Shaping a nanobody against a putative albicidin resistance protein

The surface this nanobody covers on a putative albicidin resistance protein from Gammaproteobacteria is mostly helical. It mixes charged and polar side chains with aromatic and aliphatic ones, and takes in a short loop and part of the chain's tail.

The target sequence: MPPSRRWLNRPASRPAIIAYITEAFAESKLAIWARYLDEEEMAFTRQHYFDRLQEWPALVAKLHQACREGVAPDSASGQALARAWLELFQSYAGTRPQTLQKFRRAMEQEPHLMKGTWMTPAVLSWLQQATGSLMRQAQGPAAG

The starting nanobody: EVQLVESGGGLVQAGGSLRLSCVASGITLSNSINAWYRQPPGNERDWVATIYRGSTQYADSVKGRFTVSRDNAKNTLYLQMNSLEPEDTATYYCWDSRYFIWGQGTLVTVSS

Structure prediction before any mutation:
Amino acid sequence: MPPSRRWLNRPASRPAIIAYITEAFAESKLAIWARYLDEEEMAFTRQHYFDRLQEWPALVAKLHQACREGVAPDSASGQALARAWLELFQSYAGTRPQTLQKFRRAMEQEPHLMKGTWMTPAVLSWLQQATGSLMRQAQGPAAG
Amino acid sequence: EVQLVESGGGLVQAGGSLRLSCVASGITLSNSINAWYRQPPGNERDWVATIYRGSTQYADSVKGRFTVSRDNAKNTLYLQMNSLEPEDTATYYCWDSRYFIWGQGTLVTVSS
């Protein structure tokens, strides 16, 4: 992603430069998703994508730590991480199953969507196992 | 204890209306992603509607007929169902993202 402007010349603080770079990645991701999502789905994602954007780095760090430490994806702590990930993801994707499938397909087909996320194949594989286990365990309508 | 309790189901004639309620206890629904799902007899659970921060989404089969809303003061999620059809017959469940929990369900039967 080349910067199309001299945005690195904005206010001279490192956080401001990092914020502009992060925003540029966000806009390029939204452009990619626009090719997969319909108008209503895209409006939801565009409205909410930035709501919790700042929470992702801490969650990804925890996912890396869990993967490095060999935390079982179906353990209590692995499942808590899977729930946290799903909550953040669904906060901009919504809960419509067909929409979630579109996001998964886009992730598989579009390497650019991984840029700036710090996700590795190992962490993605762990996360897929943990979310799959979460869906199997959360089968009934009953609480707790 | 964290709990979601659905109510308001029953038998209704086609073309009729019902309002379902989901009262949450032990959790606060505000700012959660909340959804309604339904399970028709002998079938898998289908997504119906979602509410999050003033945004709503609906399954195509219910758009224009169902409305999801939330009363944060009462910690209650609602589903207003109008122009009911026999195909809407199902057990309806509410769901909360933060705690990843379901209620026990409330049965809606729509007769022709």
């Amino acid at each position: 992603m080349p910067p199309s402007r001299r945005w690195l010349n904005r206010p001279a603080s490192r956080p401001a430069i990092i914020a502009y770079i992060t925003e540029a990645f966000a806009e390029s991701k939204l452009a990619i998703w626009a090719r997969y999502l319909d108008e209503e789905e895209m409006a939801f994602t565009r409205q909410h994508y930035f709501d919790r954007l700042q929470e992702w780095p801490a969650l990804v760090a925890k996912l890396h730590q869990a993967c490095r430490e060999g935390v079982a994806p179906d353990s209590a702590s692995g499942q808590a991480l899977a729930r946290a990930w799903l909550e953040l993801f669904q906060s901009y994707a919504g809960t419509r199953p067909q929409t979630l499938q579109k996001f998964r397909r886009a992730m598989e087909q579009e390497p650019h969507l991984m840029k700036g996320t710090w996700m590795t194949p190992a962490v993605l594989s762990w996360l897929q196992q943990a979310t799959g286990s979460l869906m199997r365990q959360a089968q009934g309508p009953a609480a707790g | 204890e964290v709990q979601l309790v659905e109510s308001g189901g029953g038998l209704v004639q086609a073309g009729g209306s019902l309002r379902l309620s989901c009262v949450a206890s032990g959790i606060t629904l505000s700012n959660s992603i909340n959804a309604w799902y339904r399970q028709p007899p002998g079938n898998e659970r289908d997504w119906v509607a979602t509410i999050y921060r003033g945004s709503t989404q609906y399954a195509d089969s219910v758009k224009g007929r169902f409305t999801v809303s939330r009363d944060n003061a009462k910690n209650t999620l609602y589903l207003q169902m109008n122009s009911l059809e026999p195909e809407d017959t199902a057990t309806y469940y509410c769901w909360d993202s933060r705690y990843f929990i379901w209620g026990q369900g409330t049965l809606v039967t729509v007769s022709s």

Residues are numbered sequentially along each chain, without an antibody numbering scheme. All structures and binding effects here are computed, not measured. Each mutant is built on the working design, the best so far, and compared with it.

1. The arginine 98 to lysine mutant probably binds more strongly. In the binder's CDR3, arginine forms a salt bridge with the target's Glu87 but also sits near its positively charged Arg52. Lysine still touches Glu87, with neither the bridge nor the close like charge. Easing that repulsion may outweigh the lost bridge. Lys98 enters the working design.

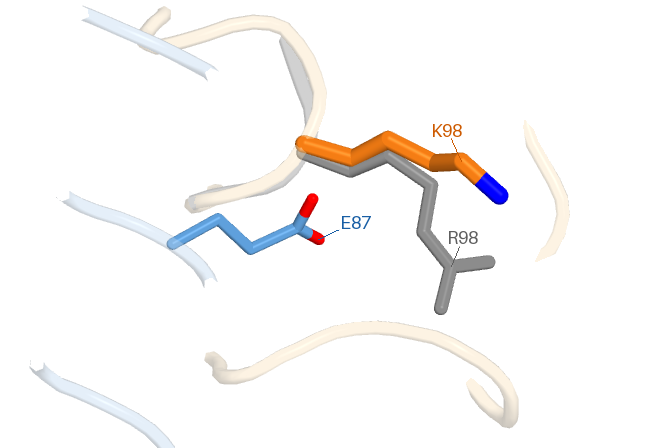
Arginine 98 to lysine beside the target's Glu87, with the old side chain gray, the new one orange and target residues blue. Throughout, dashed lines are the polar contacts of just the one model drawn; the text counts only contacts that most of the models share.

2. Compared with the working design, the binder carrying phenylalanine 100 to tyrosine shows a predicted gain in affinity. This CDR3 ring lies against the target's Arg83, Leu86, Leu134 and Ala138. Tyrosine keeps those contacts and adds Met135, while the binder's Trp102 meets the target's Ala138. A ring with a polar tip plausibly suits this greasy patch with its charged edge. Tyr100 is kept.

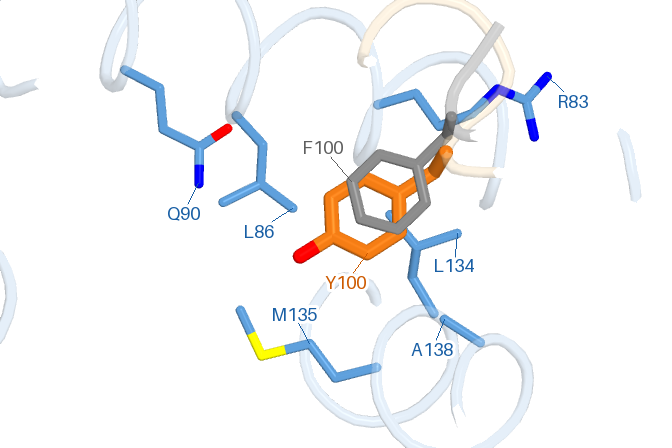
Phenylalanine 100 to tyrosine among the target's Arg83, Leu86, Leu134, Met135 and Ala138.

3. Changing threonine 50 to lysine sharply decreases the binder's predicted affinity. In CDR2, threonine rests against the target's Thr95 and hydrogen bonds to it. The mutant has no reliably modelled complex, but a long, charged side chain seems a poor substitute in such a close polar fit.

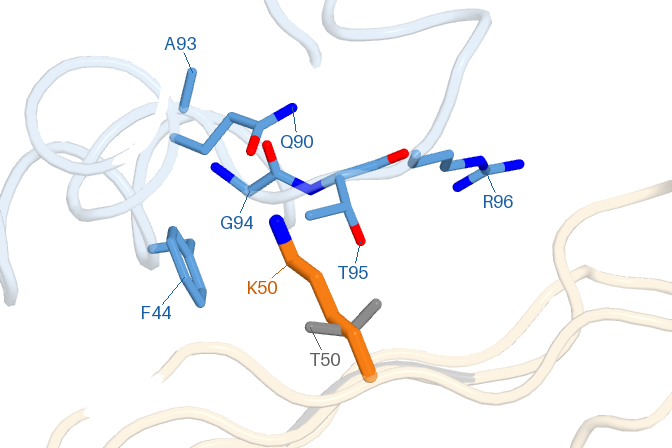
Threonine 50 to lysine, laid onto the earlier design's pose, near the target's Phe44, Gly94, Thr95 and Arg96.

4. When tyrosine 52 becomes histidine, binding should weaken greatly. The CDR2 tyrosine lies against the target's His48 and Ser91. With histidine, the binder's placement is uncertain, so new contacts cannot be read. The smaller, more polar ring may not span the same space.

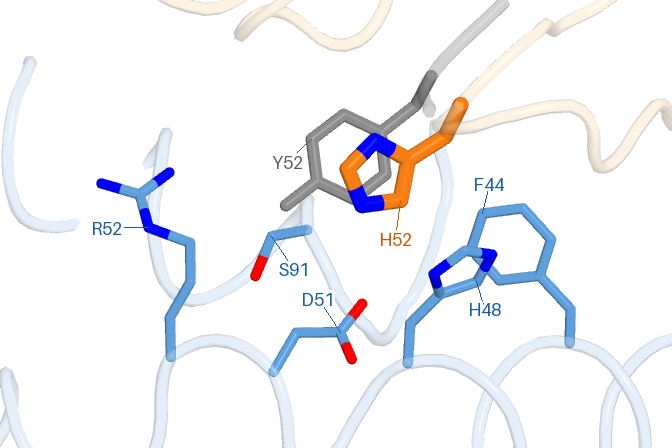
Tyrosine 52 to histidine near the target's Phe44, His48 and Ser91.

5. The computed verdict on tyrosine 52 to serine is much reduced binding. Serine retains a hydroxyl but drops the ring that meets the target's His48 and Ser91, and no dependable pose emerges. A hydroxyl so near the backbone apparently cannot stand in for tyrosine.

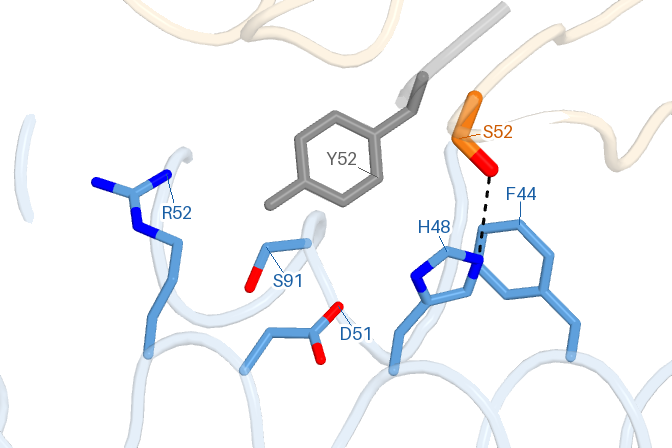
Tyrosine 52 to serine near the target's Phe44, His48 and Ser91.

6. The isoleucine 33 to leucine mutant probably binds far less strongly. In CDR1, isoleucine touches the target's Glu87, Gln90 and Ser91, whereas leucine keeps only Gln90 and reaches Thr95. Despite some new contacts elsewhere, the binder loses hydrogen bonds from Gln57 to the target's Thr95 backbone and from Ser97 to its Glu87. The two side chains are the same size, so branching likely matters.

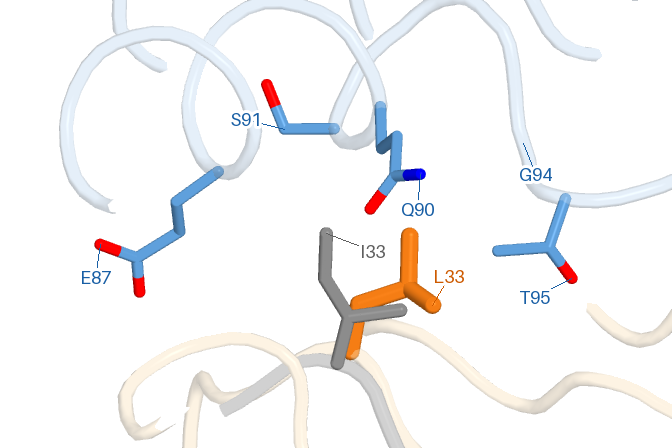
Isoleucine 33 to leucine beside the target's Glu87, Gln90, Ser91 and Thr95.

7. With tyrosine 100 changed to isoleucine, the binder shows a large predicted loss of affinity. Isoleucine still reaches the target's Arg83 and Leu134 but leaves Leu86, Met135 and Ala138. Being hydrophobic seems insufficient without the breadth of a ring.

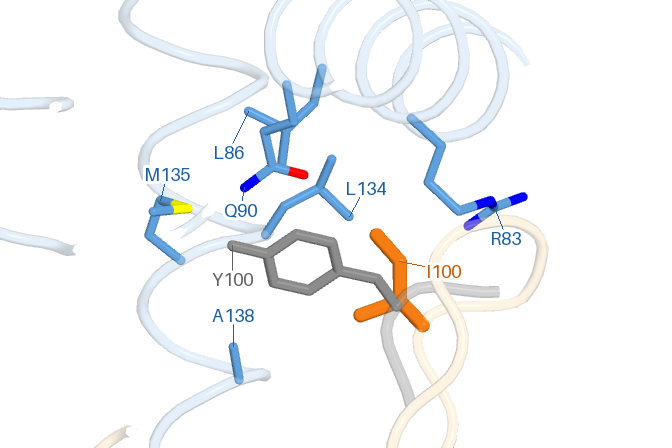
Tyrosine 100 to isoleucine among the target's Arg83, Leu86, Leu134, Met135 and Ala138.

8. Changing isoleucine 33 to threonine steeply lowers predicted affinity. Threonine branches as isoleucine does, but is shorter and polar, and only grazes the target's Gln90, Ser91 and Thr95. The binder's Ser97 again loses its hydrogen bond, and its Trp102 leaves the target's Ala138. The position appears to need nonpolar bulk as well as shape.

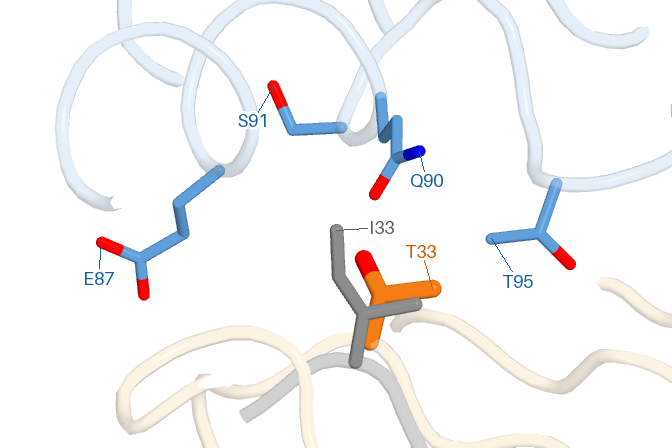
Isoleucine 33 to threonine beside the target's Glu87, Gln90, Ser91 and Thr95.

9. When tyrosine 52 becomes alanine, binding should fall off sharply. No trustworthy arrangement of the complex is found. A methyl group presumably leaves a gap where the ring meets the target's His48 and Ser91.

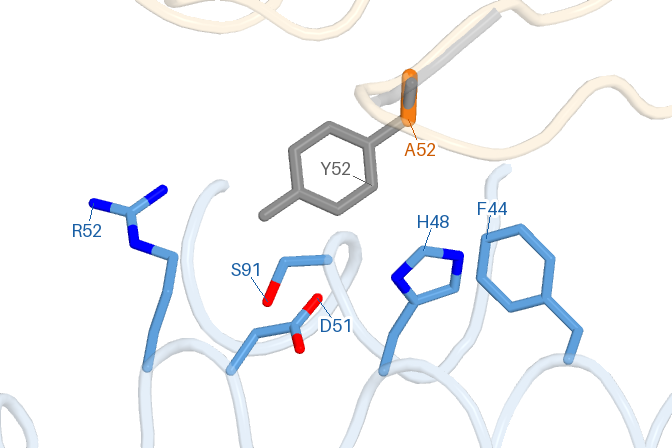
Tyrosine 52 to alanine, laid onto the earlier design's pose, near the target's Phe44, His48 and Ser91.

10. The computed verdict on tyrosine 100 to lysine is far weaker binding. Of the ring's partners on the target, lysine keeps only Arg83, itself positively charged. The binder's Tyr37, Arg45 and Tyr52 gain contacts, but its Ser97 loses the hydrogen bond to the target's Glu87. Abandoning the hydrophobic patch is the likely cost.

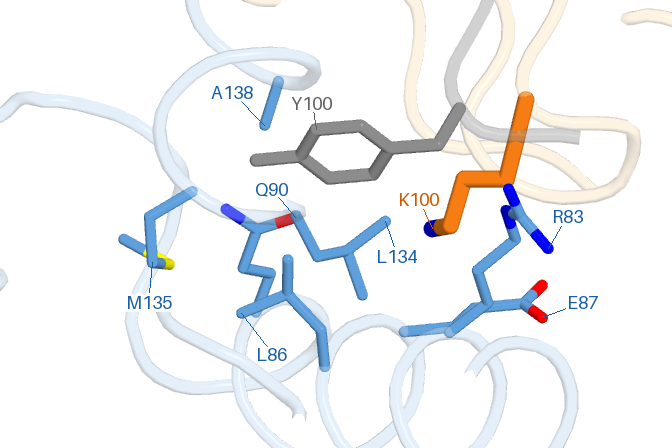
Tyrosine 100 to lysine among the target's Arg83, Leu86, Glu87, Leu134 and Met135.

11. The tyrosine 52 to asparagine mutant probably binds much less strongly. Its pose, too, is unresolved. Like histidine, serine and alanine, asparagine is smaller than tyrosine, which suggests that a large ring is needed against the target's His48 and Ser91.

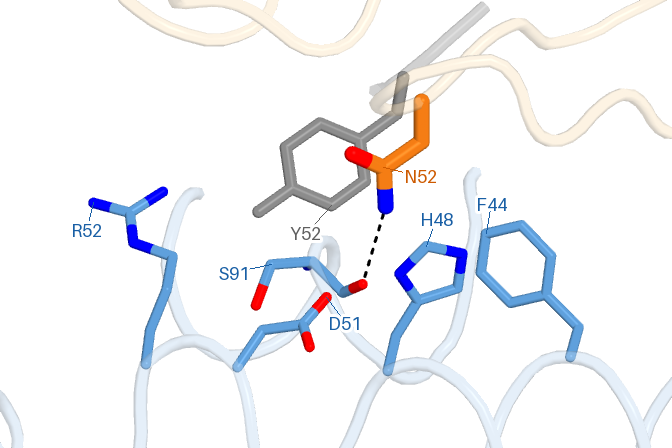
Tyrosine 52 to asparagine near the target's Phe44, His48 and Ser91.

12. The binder carrying glutamine 57 to tryptophan shows a large predicted drop in affinity. In CDR2, glutamine touches the target's Phe44 and hydrogen bonds to its Thr95 backbone. Tryptophan keeps Phe44 and adds Glu40, while the binder's Tyr37 takes over the bond to Thr95 and its Lys63 is no longer close to the target's like-charged Arg96. These contacts do not explain the drop, though the bulky ring may fit awkwardly.

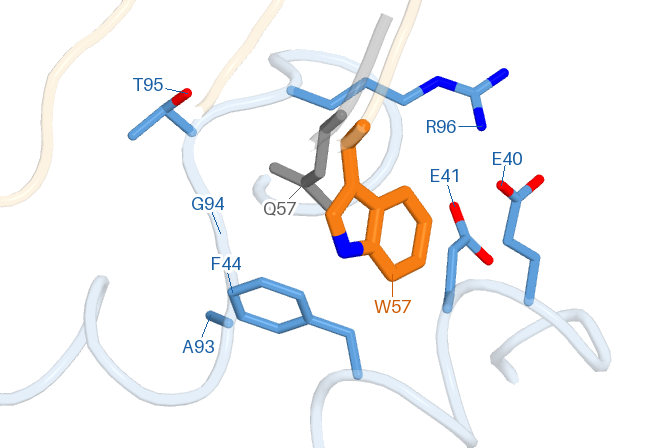
Glutamine 57 to tryptophan near the target's Glu40, Phe44, Thr95 and Arg96.

13. Changing glutamine 57 to proline increases predicted affinity. Proline keeps the contact with the target's Phe44 and gives up the hydrogen bond. The binder's Tyr37 and Lys63 change as they do with tryptophan, so those shifts alone cannot explain the gain. Here Tyr37 also meets the target's Pro97, and the binder's Tyr52 reaches Phe44. A compact, rigid residue may let its neighbors settle closer. Pro57 joins the working design.

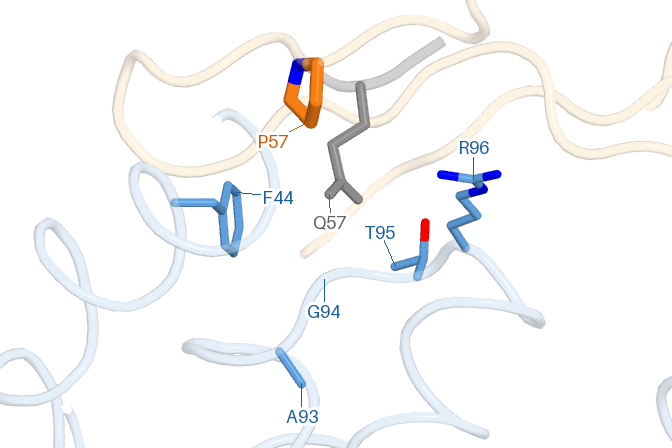
Glutamine 57 to proline near the target's Phe44, Gly94, Thr95 and Arg96.

14. When tyrosine 100 becomes asparagine, binding should weaken. Asparagine holds the target's Arg83 and Leu134 but loses Leu86, Met135 and Ala138. The binder's Trp95 gains a contact with the target's Gln90, while its Trp102 loses a hydrogen bond to the Ala138 backbone. Once more, a residue without a ring seems to cover too little.

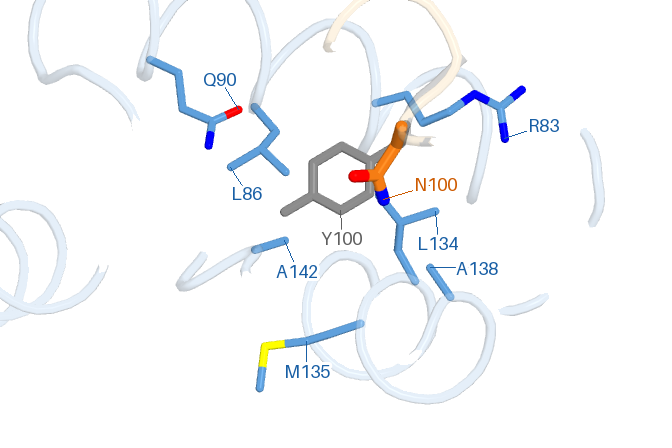
Tyrosine 100 to asparagine among the target's Arg83, Leu86, Leu134, Met135 and Ala138.

15. The computed verdict on alanine 35 to leucine is greatly reduced binding. This CDR1 alanine just brushes the target's Thr95, and the mutant cannot be placed with confidence. Light contact need not mean spare room: leucine may crowd the target's loop or neighboring binder residues.

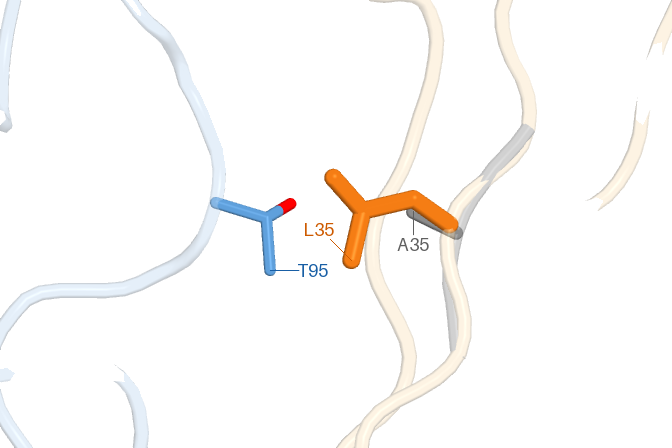
Alanine 35 to leucine, laid onto the earlier design's pose, beside the target's Thr95.

16. The serine 55 to histidine mutant probably binds far more weakly. In CDR2, serine nestles against the target's Phe44 and His48 and hydrogen bonds to Gln47 and His48. Histidine yields no convincing pose. Although it can form hydrogen bonds, its ring is likely too large to reproduce these.

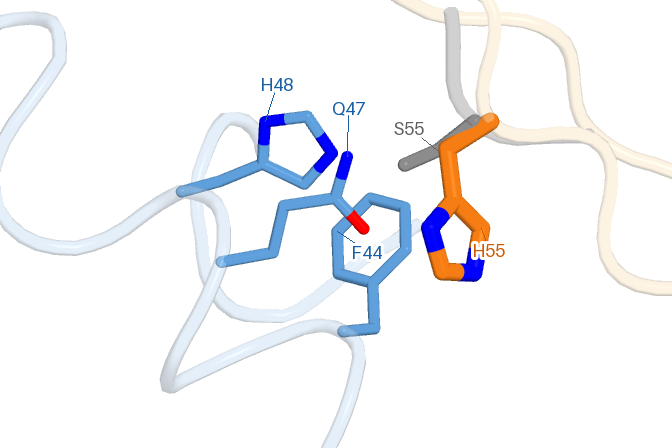
Serine 55 to histidine near the target's Phe44, Gln47 and His48.

17. Compared with the working design, the binder carrying isoleucine 33 to methionine shows a predicted loss of affinity. Methionine keeps the target's Gln90 and Ser91 and extends to Phe44, Gly94 and Thr95. However, the binder's Thr50 no longer rests against Thr95, and its Ser97 loses the hydrogen bond to the target's Glu87. That bond disappears with every replacement tried at position 33, suggesting that isoleucine helps keep its neighbors in place.

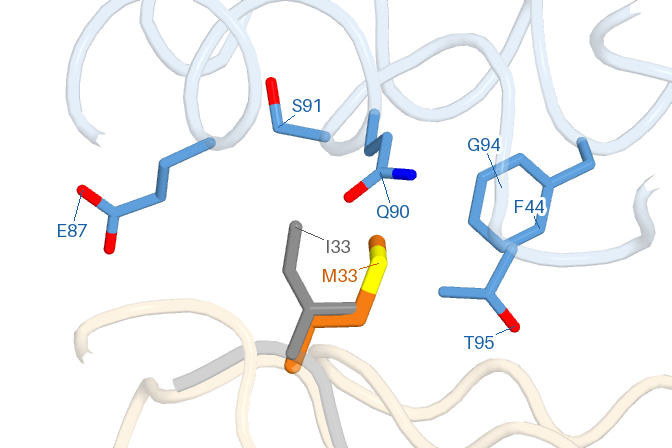
Isoleucine 33 to methionine beside the target's Phe44, Gln90, Ser91, Gly94 and Thr95.

The best design overall combines arginine 98 to lysine, phenylalanine 100 to tyrosine and glutamine 57 to proline. It is predicted to bind far better than the starting nanobody, through a confidently modelled interface.

Its sequence: EVQLVESGGGLVQAGGSLRLSCVASGITLSNSINAWYRQPPGNERDWVATIYRGSTPYADSVKGRFTVSRDNAKNTLYLQMNSLEPEDTATYYCWDSKYYIWGQGTLVTVSS

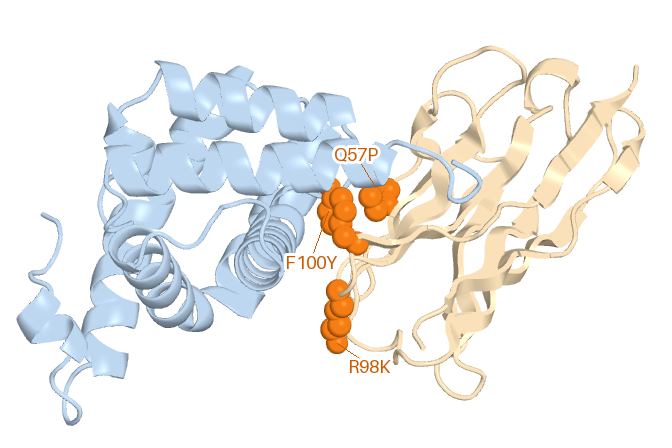
The final complex, with the target pale blue, the binder pale orange and the side chains that differ from the start as orange spheres.

So what does this target want? The predictions favor large aromatic rings at binder positions 52 and 100: one tyrosine against the target's Phe44, His48 and Ser91, and another across its patch from Arg83 and Leu86 to Leu134, Met135 and Ala138. They favor isoleucine at 33 against the target's Gln90 and Ser91, compact proline at 57 against its Phe44, and lysine over arginine at 98 beside its Glu87.

Small residues are preferred at the close fits: the binder's Ala35 and Thr50 by the target's Thr95, and its Ser55 bonding to the target's Gln47 and His48. The binder's Tyr37, Trp47 and Trp95 also gather around Thr95, and its Arg53 and Lys63 form salt bridges with the target's Asp51 and Glu40, though none of these is tested by mutation.

The predictions argue against shrinking either ring, reshaping Ile33, or adding bulk at binder positions 35, 50, 55 and 57. Extra contacts alone are no guarantee, especially when they cost the neighbors theirs.